# Editing a nanobody against a DUF5063 protein

The target is a DUF5063 domain-containing protein from Cystobacterineae.

Target sequence: MTRKDILEAVKRFVGVLDEQSHIEDREGALRAALDRLALAYHFAAVPFDQTKHPDAPRADYWSLRECIAPLFPALGLYNEALHIVDKVGESELSIGDAIDDLTDIAMDLHSVLFRWENTSEEDALWHFRFGFETHWGLHLRSLQLYLHQRAF

Starting nanobody, numbered sequentially along the chain: QVQLVESGGGSVQAGGSLRLSCAASGSLSSFATLGWFRQAPGKEREGVAALYVATGYAYYANSVKGRFTVSLDNAKNTVYLQMNSLKPEDTALYYCAATKFRSLGAYLPEYYDYWGQGTQVTVSA

Computed backbone of the complex, before any changes:
Amino acid sequence: MTRKDILEAVKRFVGVLDEQSHIEDREGALRAALDRLALAYHFAAVPFDQTKHPDAPRADYWSLRECIAPLFPALGLYNEALHIVDKVGESELSIGDAIDDLTDIAMDLHSVLFRWENTSEEDALWHFRFGFETHWGLHLRSLQLYLHQRAF
Amino acid sequence: QVQLVESGGGSVQAGGSLRLSCAASGSLSSFATLGWFRQAPGKEREGVAALYVATGYAYYANSVKGRFTVSLDNAKNTVYLQMNSLKPEDTALYYCAATKFRSLGAYLPEYYDYWGQGTQVTVSA
């Protein structure tokens, strides 16, 4: 994947969350968009950039969640293991929220799109990669398992 | 049952710093998310910061981003809120909270099951 392919993967995901788009199988489109985002991570390596860039503005969580939730009326809460890599067989459950997952991923990726247009491709790709490793990637992987079990 | 106890509140002039602590009677590692909330007189309780226990990733309300830092010390079983560059509008009762939701319930008090009694922070102009 090129840098432009990564940008298109981000735009495709955001487009799935846009009610202006007519999408016949929105959950299916979402599953495909999430897979492409996860693949894109492996191509997002960039040289270190010491340039100081302004912070991206943050969307209001509740406003974004209220826009997303009606697009996926069948999605809800789900079970997760609280600890995965340790406490094997002894981990307590945590609770996932599919609409929260979408909202959190969308907030981080809107920030990436802002940086792509207003700072630099390197700044955008660095934050895309960092966010996957530390935040939106966890939401993506948890959501993918939930969506898989719903579909099959 | 886990009990949460906040400390470190007090009075400070604008531009000053405070560090809040939240100690727990049980393991904080049994929760998915730890949060800091605040309530000013006559206002609704609002989310300030949240921390995912498993990863250490933290979120902040826009009004405190860049000024406040949340952290967890697993060895001391304590979550902290470092508050720098304090403003009069930060004056509030500050609460520590915990939930099993792995979500940014930092803005959703209804996701939190366990709450401290709060510690007062007062910032003078």

Every structure and outcome here comes from computation, with nothing measured at the bench.

## CDR2 and the target's histidines

Q: How do Y to E at position 52 and Y to S at position 59 affect the bound state?

A: Its predicted stability is about the same, so the starting design remains the running best. Binder Y52 lies against target H135 and hydrogen bonds to target H139. E52 bonds to both histidines but sits near the like charge of target D104, while binder S59 gives up the tyrosine's hold on H135. Gains and losses may cancel.

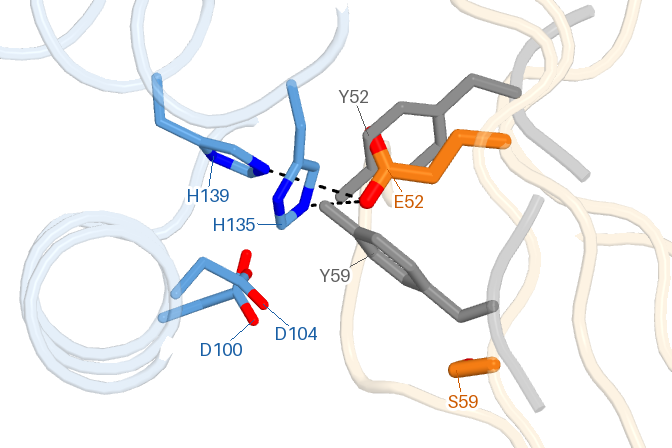
Y to E at position 52 and Y to S at position 59 near target D104, H135 and H139, with old side chains gray, new ones orange and target residues blue. Dashes in these pictures mark polar contacts in a single prediction; some don't hold up in repeat predictions, and the text doesn't count them.

Q: Does the mutant with F to M at position 31 and Y to L at position 52 bind less well than the running best?

A: Yes, it is predicted to bind less well, and is dropped. Either residue at binder position 31 only grazes target L82. Binder L52, whose side chain cannot hydrogen bond, loses both target histidines, making it the likelier cause.

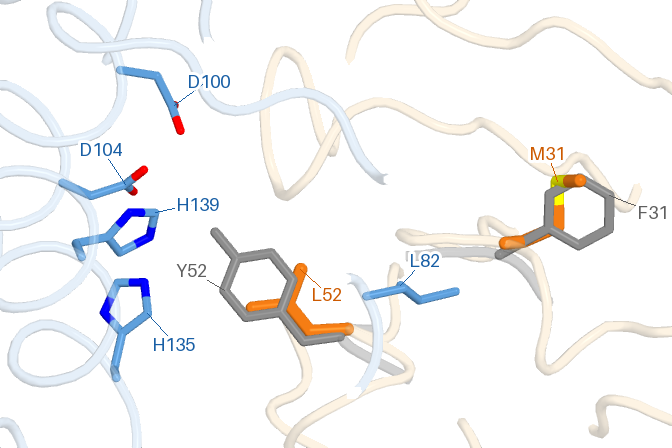
F to M at position 31 and Y to L at position 52, with target L82, H135 and H139.

## CDR3 beside target Y61

Q: I only have budget for mutants that improve binding. Does G to S at position 105 with A to F at position 106 qualify?

A: It qualifies: predicted binding goes up, and this becomes the running best. Neither old residue has a lasting target contact. Binder S105 now rests against target Y61, while binder F106 finds no steady partner. Elsewhere, binder S30 gains a hydrogen bond to target E92, and binder Y59 shifts from target H135 to R58. The pair may help by resettling the loop, but neither edit can be credited alone.

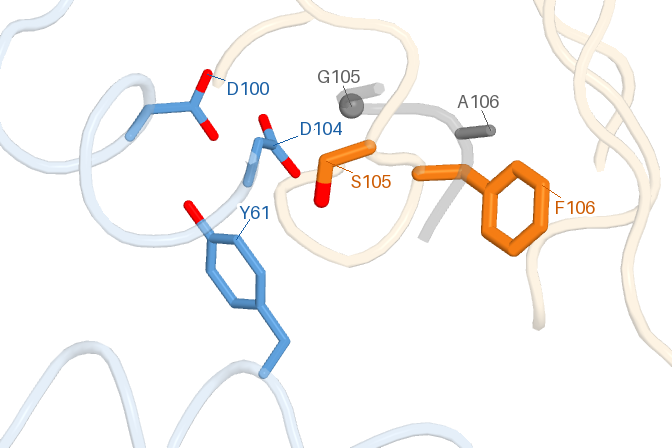
G to S at position 105 and A to F at position 106 near target Y61, D100 and D104, with the old binder overlaid on the new pose.

## CDR2 along target F130 to H135

Q: What do Y to F at position 57 and Y to Q at position 59 do to the bound state?

A: They are predicted to stabilise it, and both carry forward. Binder F57 keeps the tyrosine's packing against target F130 and T134 and adds H135. Binder Q59 leaves target R58 to pack against and hydrogen bond with that same histidine. Closer engagement of H135 plausibly explains the joint gain.

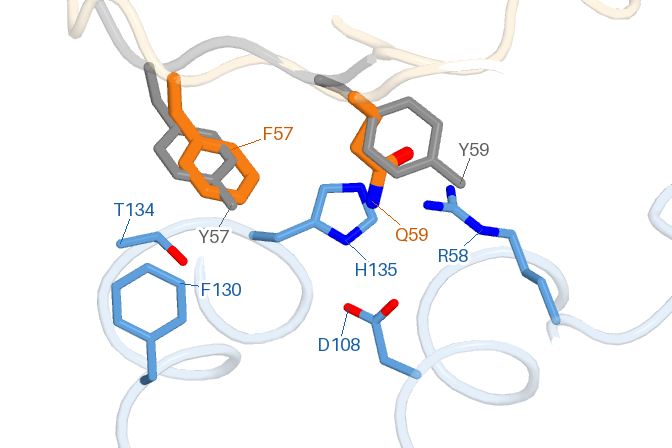
Y to F at position 57 and Y to Q at position 59, with target R58, F130, T134 and H135.

## CDR1 at target H83

Q: Does S to N at position 29 weaken binding relative to the running best?

A: No, predicted binding is about as good, and serine stays. Both binder residues reach target H83 through a backbone hydrogen bond, which probably depends little on this swap.

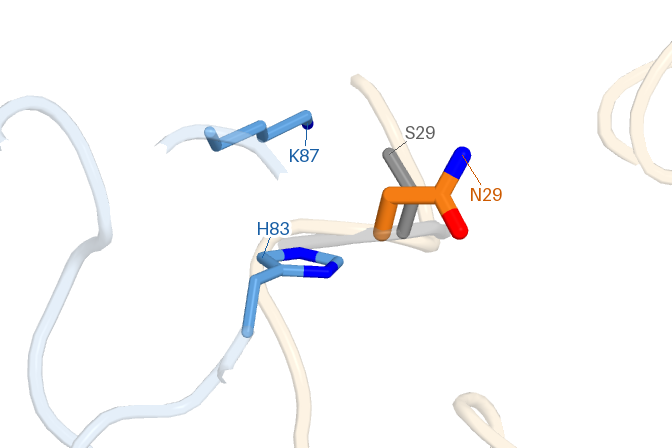
S to N at position 29, with target H83 and K87.

## CDR3 and the target's aspartates

Q: Is L to V at position 108 worth paying for if I need better binding?

A: Yes, computed binding improves, and valine joins the running best. Both side chains sit against target Y61 and W62. With valine, binder Y111 gains a hydrogen bond to target R65 and packing against D100, and binder F101 reaches target D97. The shorter side chain may let the rest of the loop settle closer.

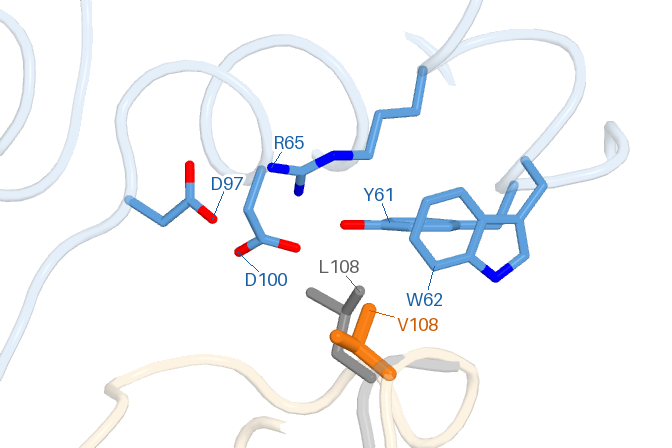
L to V at position 108, with target Y61, W62, R65, D97 and D100.

Q: How does the bound state respond to S to A at position 29 and S to D at position 103?

A: It is strongly destabilised in the prediction, so neither edit is kept. Binder S103 hydrogen bonds to target D100 and D104. Aspartate loses both links, making only a backbone hydrogen bond to target H139, and its negative charge probably suits this acidic patch poorly. Binder A29 also loses the bond to target H83 and merely brushes L82, so the blame may be shared.

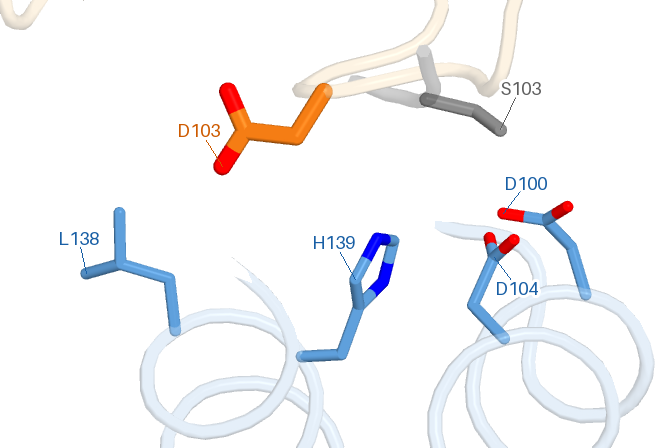
S to D at position 103, with target D100, D104 and H139.

Q: Does the mutant with F to N at position 101 bind less well than the running best?

A: Yes, far less well by prediction, so phenylalanine stays. The binder's ring lies against target L77, I95 and D97, whereas asparagine scarcely reaches I95. A small polar side chain seems unable to cover this largely greasy patch.

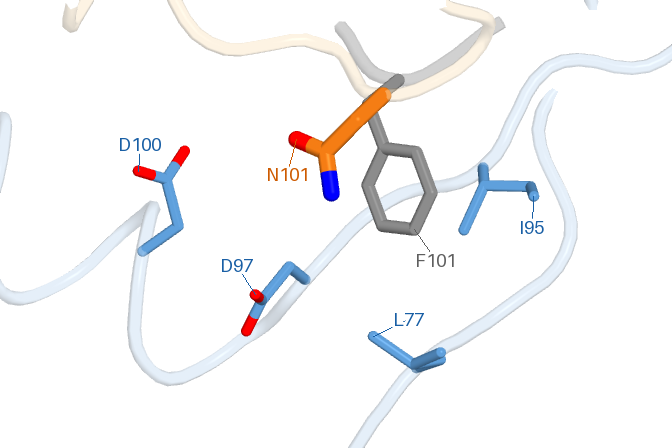
F to N at position 101, with target L77, I95 and D97.

## Where CDR2 and CDR3 meet the target

Q: Would F to Y at position 57 with L to I at position 104 earn a place in my budget?

A: No, expected binding goes down, and the running best stands. Binder Y57 retains target T134 and H135 but loses F130. Binder I104 contacts target H135 as leucine does, though nearby binder R102 loses its hydrogen bond to target S142. Either the added hydroxyl or the altered branching could disturb the fit.

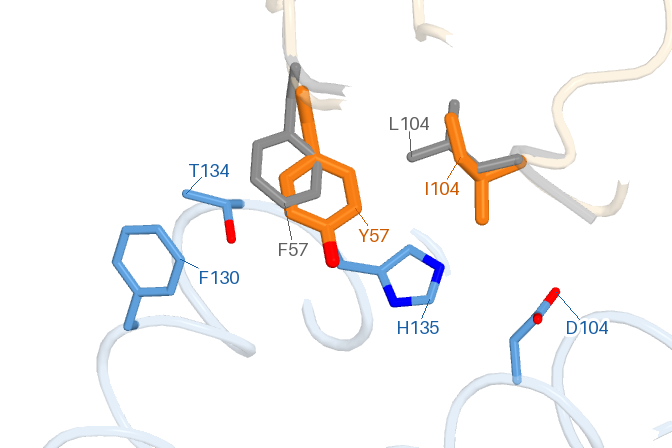
F to Y at position 57 and L to I at position 104, with target F130, T134 and H135.

Q: What is the impact of F to L at position 57 and S to D at position 103 on the bound state?

A: The modelled complex is much less stable, and the mutant is set aside. Binder L57 keeps target T134 but lets go of F130 and H135. Binder D103 exchanges serine's hydrogen bonds for a spot beside the negative charge of target D100. Lost packing and repulsion may both contribute.

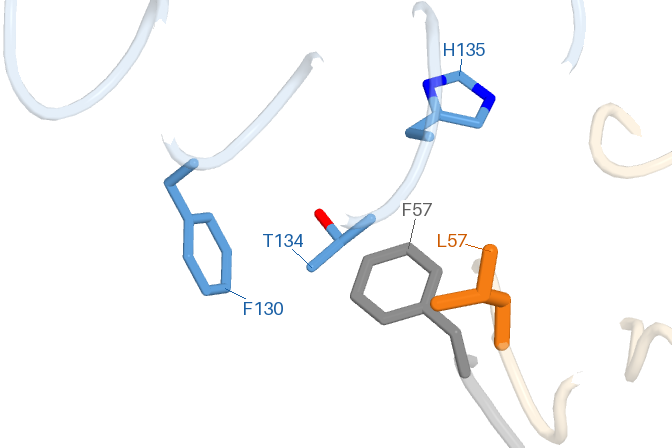
F to L at position 57, with target F130, T134 and H135.

Q: Is binding weaker with F to W at position 101 and Y to F at position 107?

A: Yes, it is predicted to be far weaker, and both edits are discarded. Binder W101 still covers target L77, I95 and D97. Binder F107, however, loses the tyrosine's packing against target Y61 and its backbone hydrogen bond to W62. That points toward position 107, although the bulkier tryptophan could also be displacing the loop.

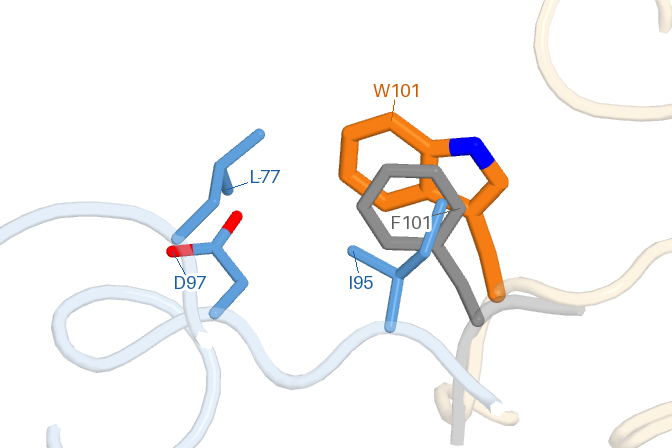
F to W at position 101, with target L77, I95 and D97.

## CDR1 and its neighbouring loops

Q: Does S to Y at position 30 with L to N at position 104 qualify as an improvement?

A: It doesn't: predicted binding falls sharply, leaving the running best unchanged. Binder position 30 trades a hydrogen bond to target E92 for packing, while position 104 makes the opposite trade at target H135. Binder F57, Q59 and F101 each lose some packing too. New contacts, including a hydrogen bond from binder K100 to the backbone of target L93, apparently fail to compensate.

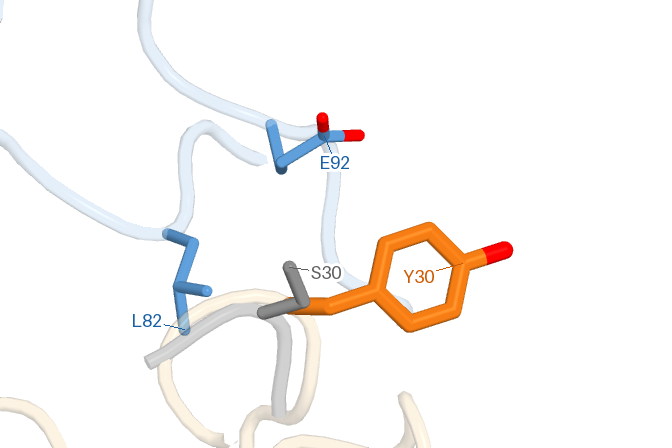
S to Y at position 30, with target L82 and E92.

Q: How would you characterise the bound state after F to L at position 31 and F to N at position 57?

A: It is predicted to be less stable, so both phenylalanines stay. Binder position 31 skims target L82 either way. Binder N57 touches target T134 and bonds to its backbone, but no longer reaches F130 or H135. The salt bridge from binder K100 to target E92 also disappears. Losing the ring at position 57 is a plausible cause.

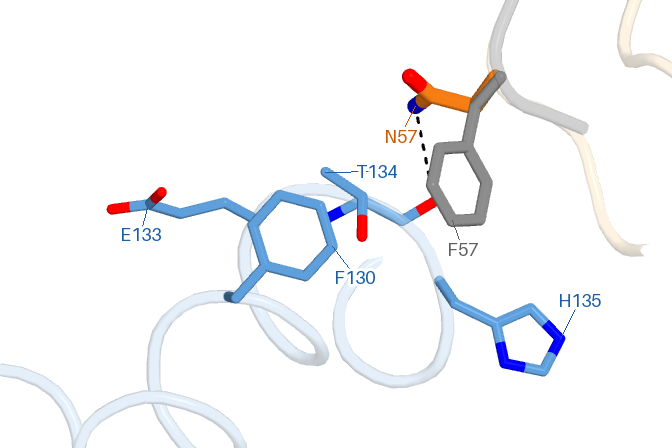
F to N at position 57, with target F130, T134 and H135.

Q: Do A to R at position 32 and Y to F at position 52 make binding poorer than in the running best?

A: Yes, the prediction is far poorer, with no reliable placement of the binder, and neither edit survives. Beforehand, binder A32 lightly touches target L82 and S94, and binder Y52 leans on target L138. Arginine might be too large here, but there are no trustworthy new contacts to explain the result.

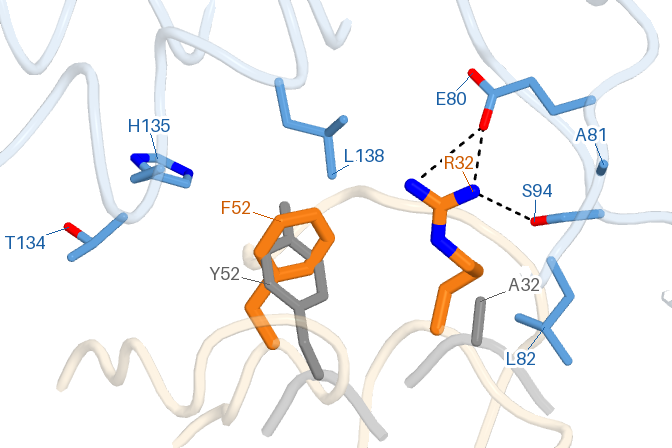
A to R at position 32 and Y to F at position 52, with target L82, S94, H135 and L138.

## CDR3 between target Y61 and D100

Q: Should my budget for better binders cover S to M at position 105?

A: No, computed binding drops steeply, and serine is retained. Binder S105 sits against target Y61, whereas methionine lies against target D100 instead. Binder Q59 and L104 both lose their packing against target H135, suggesting that the long side chain pushes the interface out of place.

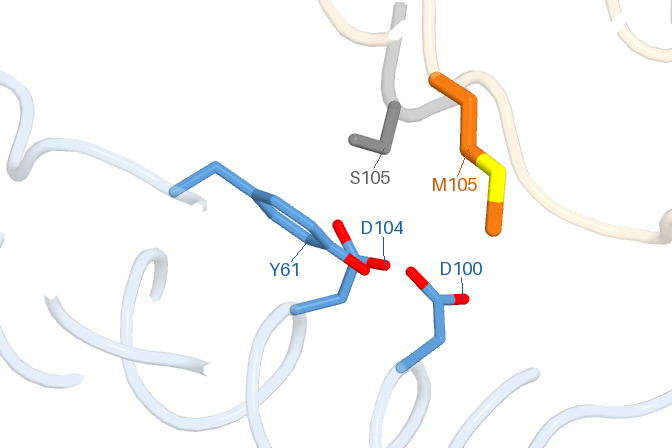
S to M at position 105, with target Y61, D100 and D104.

## The whole interface

The best design overall carries Y to F at position 57, Y to Q at position 59, G to S at position 105, A to F at position 106 and L to V at position 108. It is predicted to bind far better than the start, with a confidently modelled interface.

Final sequence: QVQLVESGGGSVQAGGSLRLSCAASGSLSSFATLGWFRQAPGKEREGVAALYVATGFAQYANSVKGRFTVSLDNAKNTVYLQMNSLKPEDTALYYCAATKFRSLSFYVPEYYDYWGQGTQVTVSA

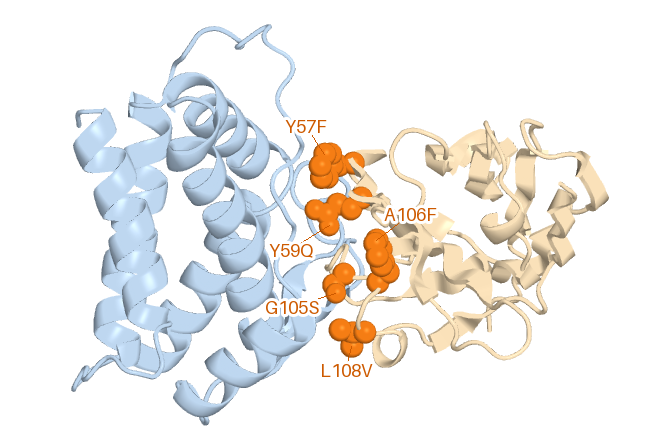
The final complex, with the target pale blue, the binder pale orange and side chains that differ from the start as orange spheres.

## What this target wants

The predictions favor an interface centred on the binder's CDR3. Binder K100 and R102, never edited, form salt bridges (K100 with target E92, R102 with target E80 and D101), and both pair with the backbone of target I95. Single edits favor phenylalanine over asparagine at binder position 101 against target L77 and I95, small serine over methionine at 105 beside target Y61, and compact valine over leucine at 108 against target Y61 and W62.

Paired edits give less certain guidance. They favor binder F57 and Q59 around target H135, a neutral hydrogen bond donor at binder position 103 facing target D100 and D104, and keeping binder S30, A32, Y52, L104 and Y107. Binder position 29 tolerates asparagine.

The predictions argue most clearly against a small polar residue at binder position 101 and a long one at 105. More tentatively, they discourage negative charge at 103 and removing the ring at 57.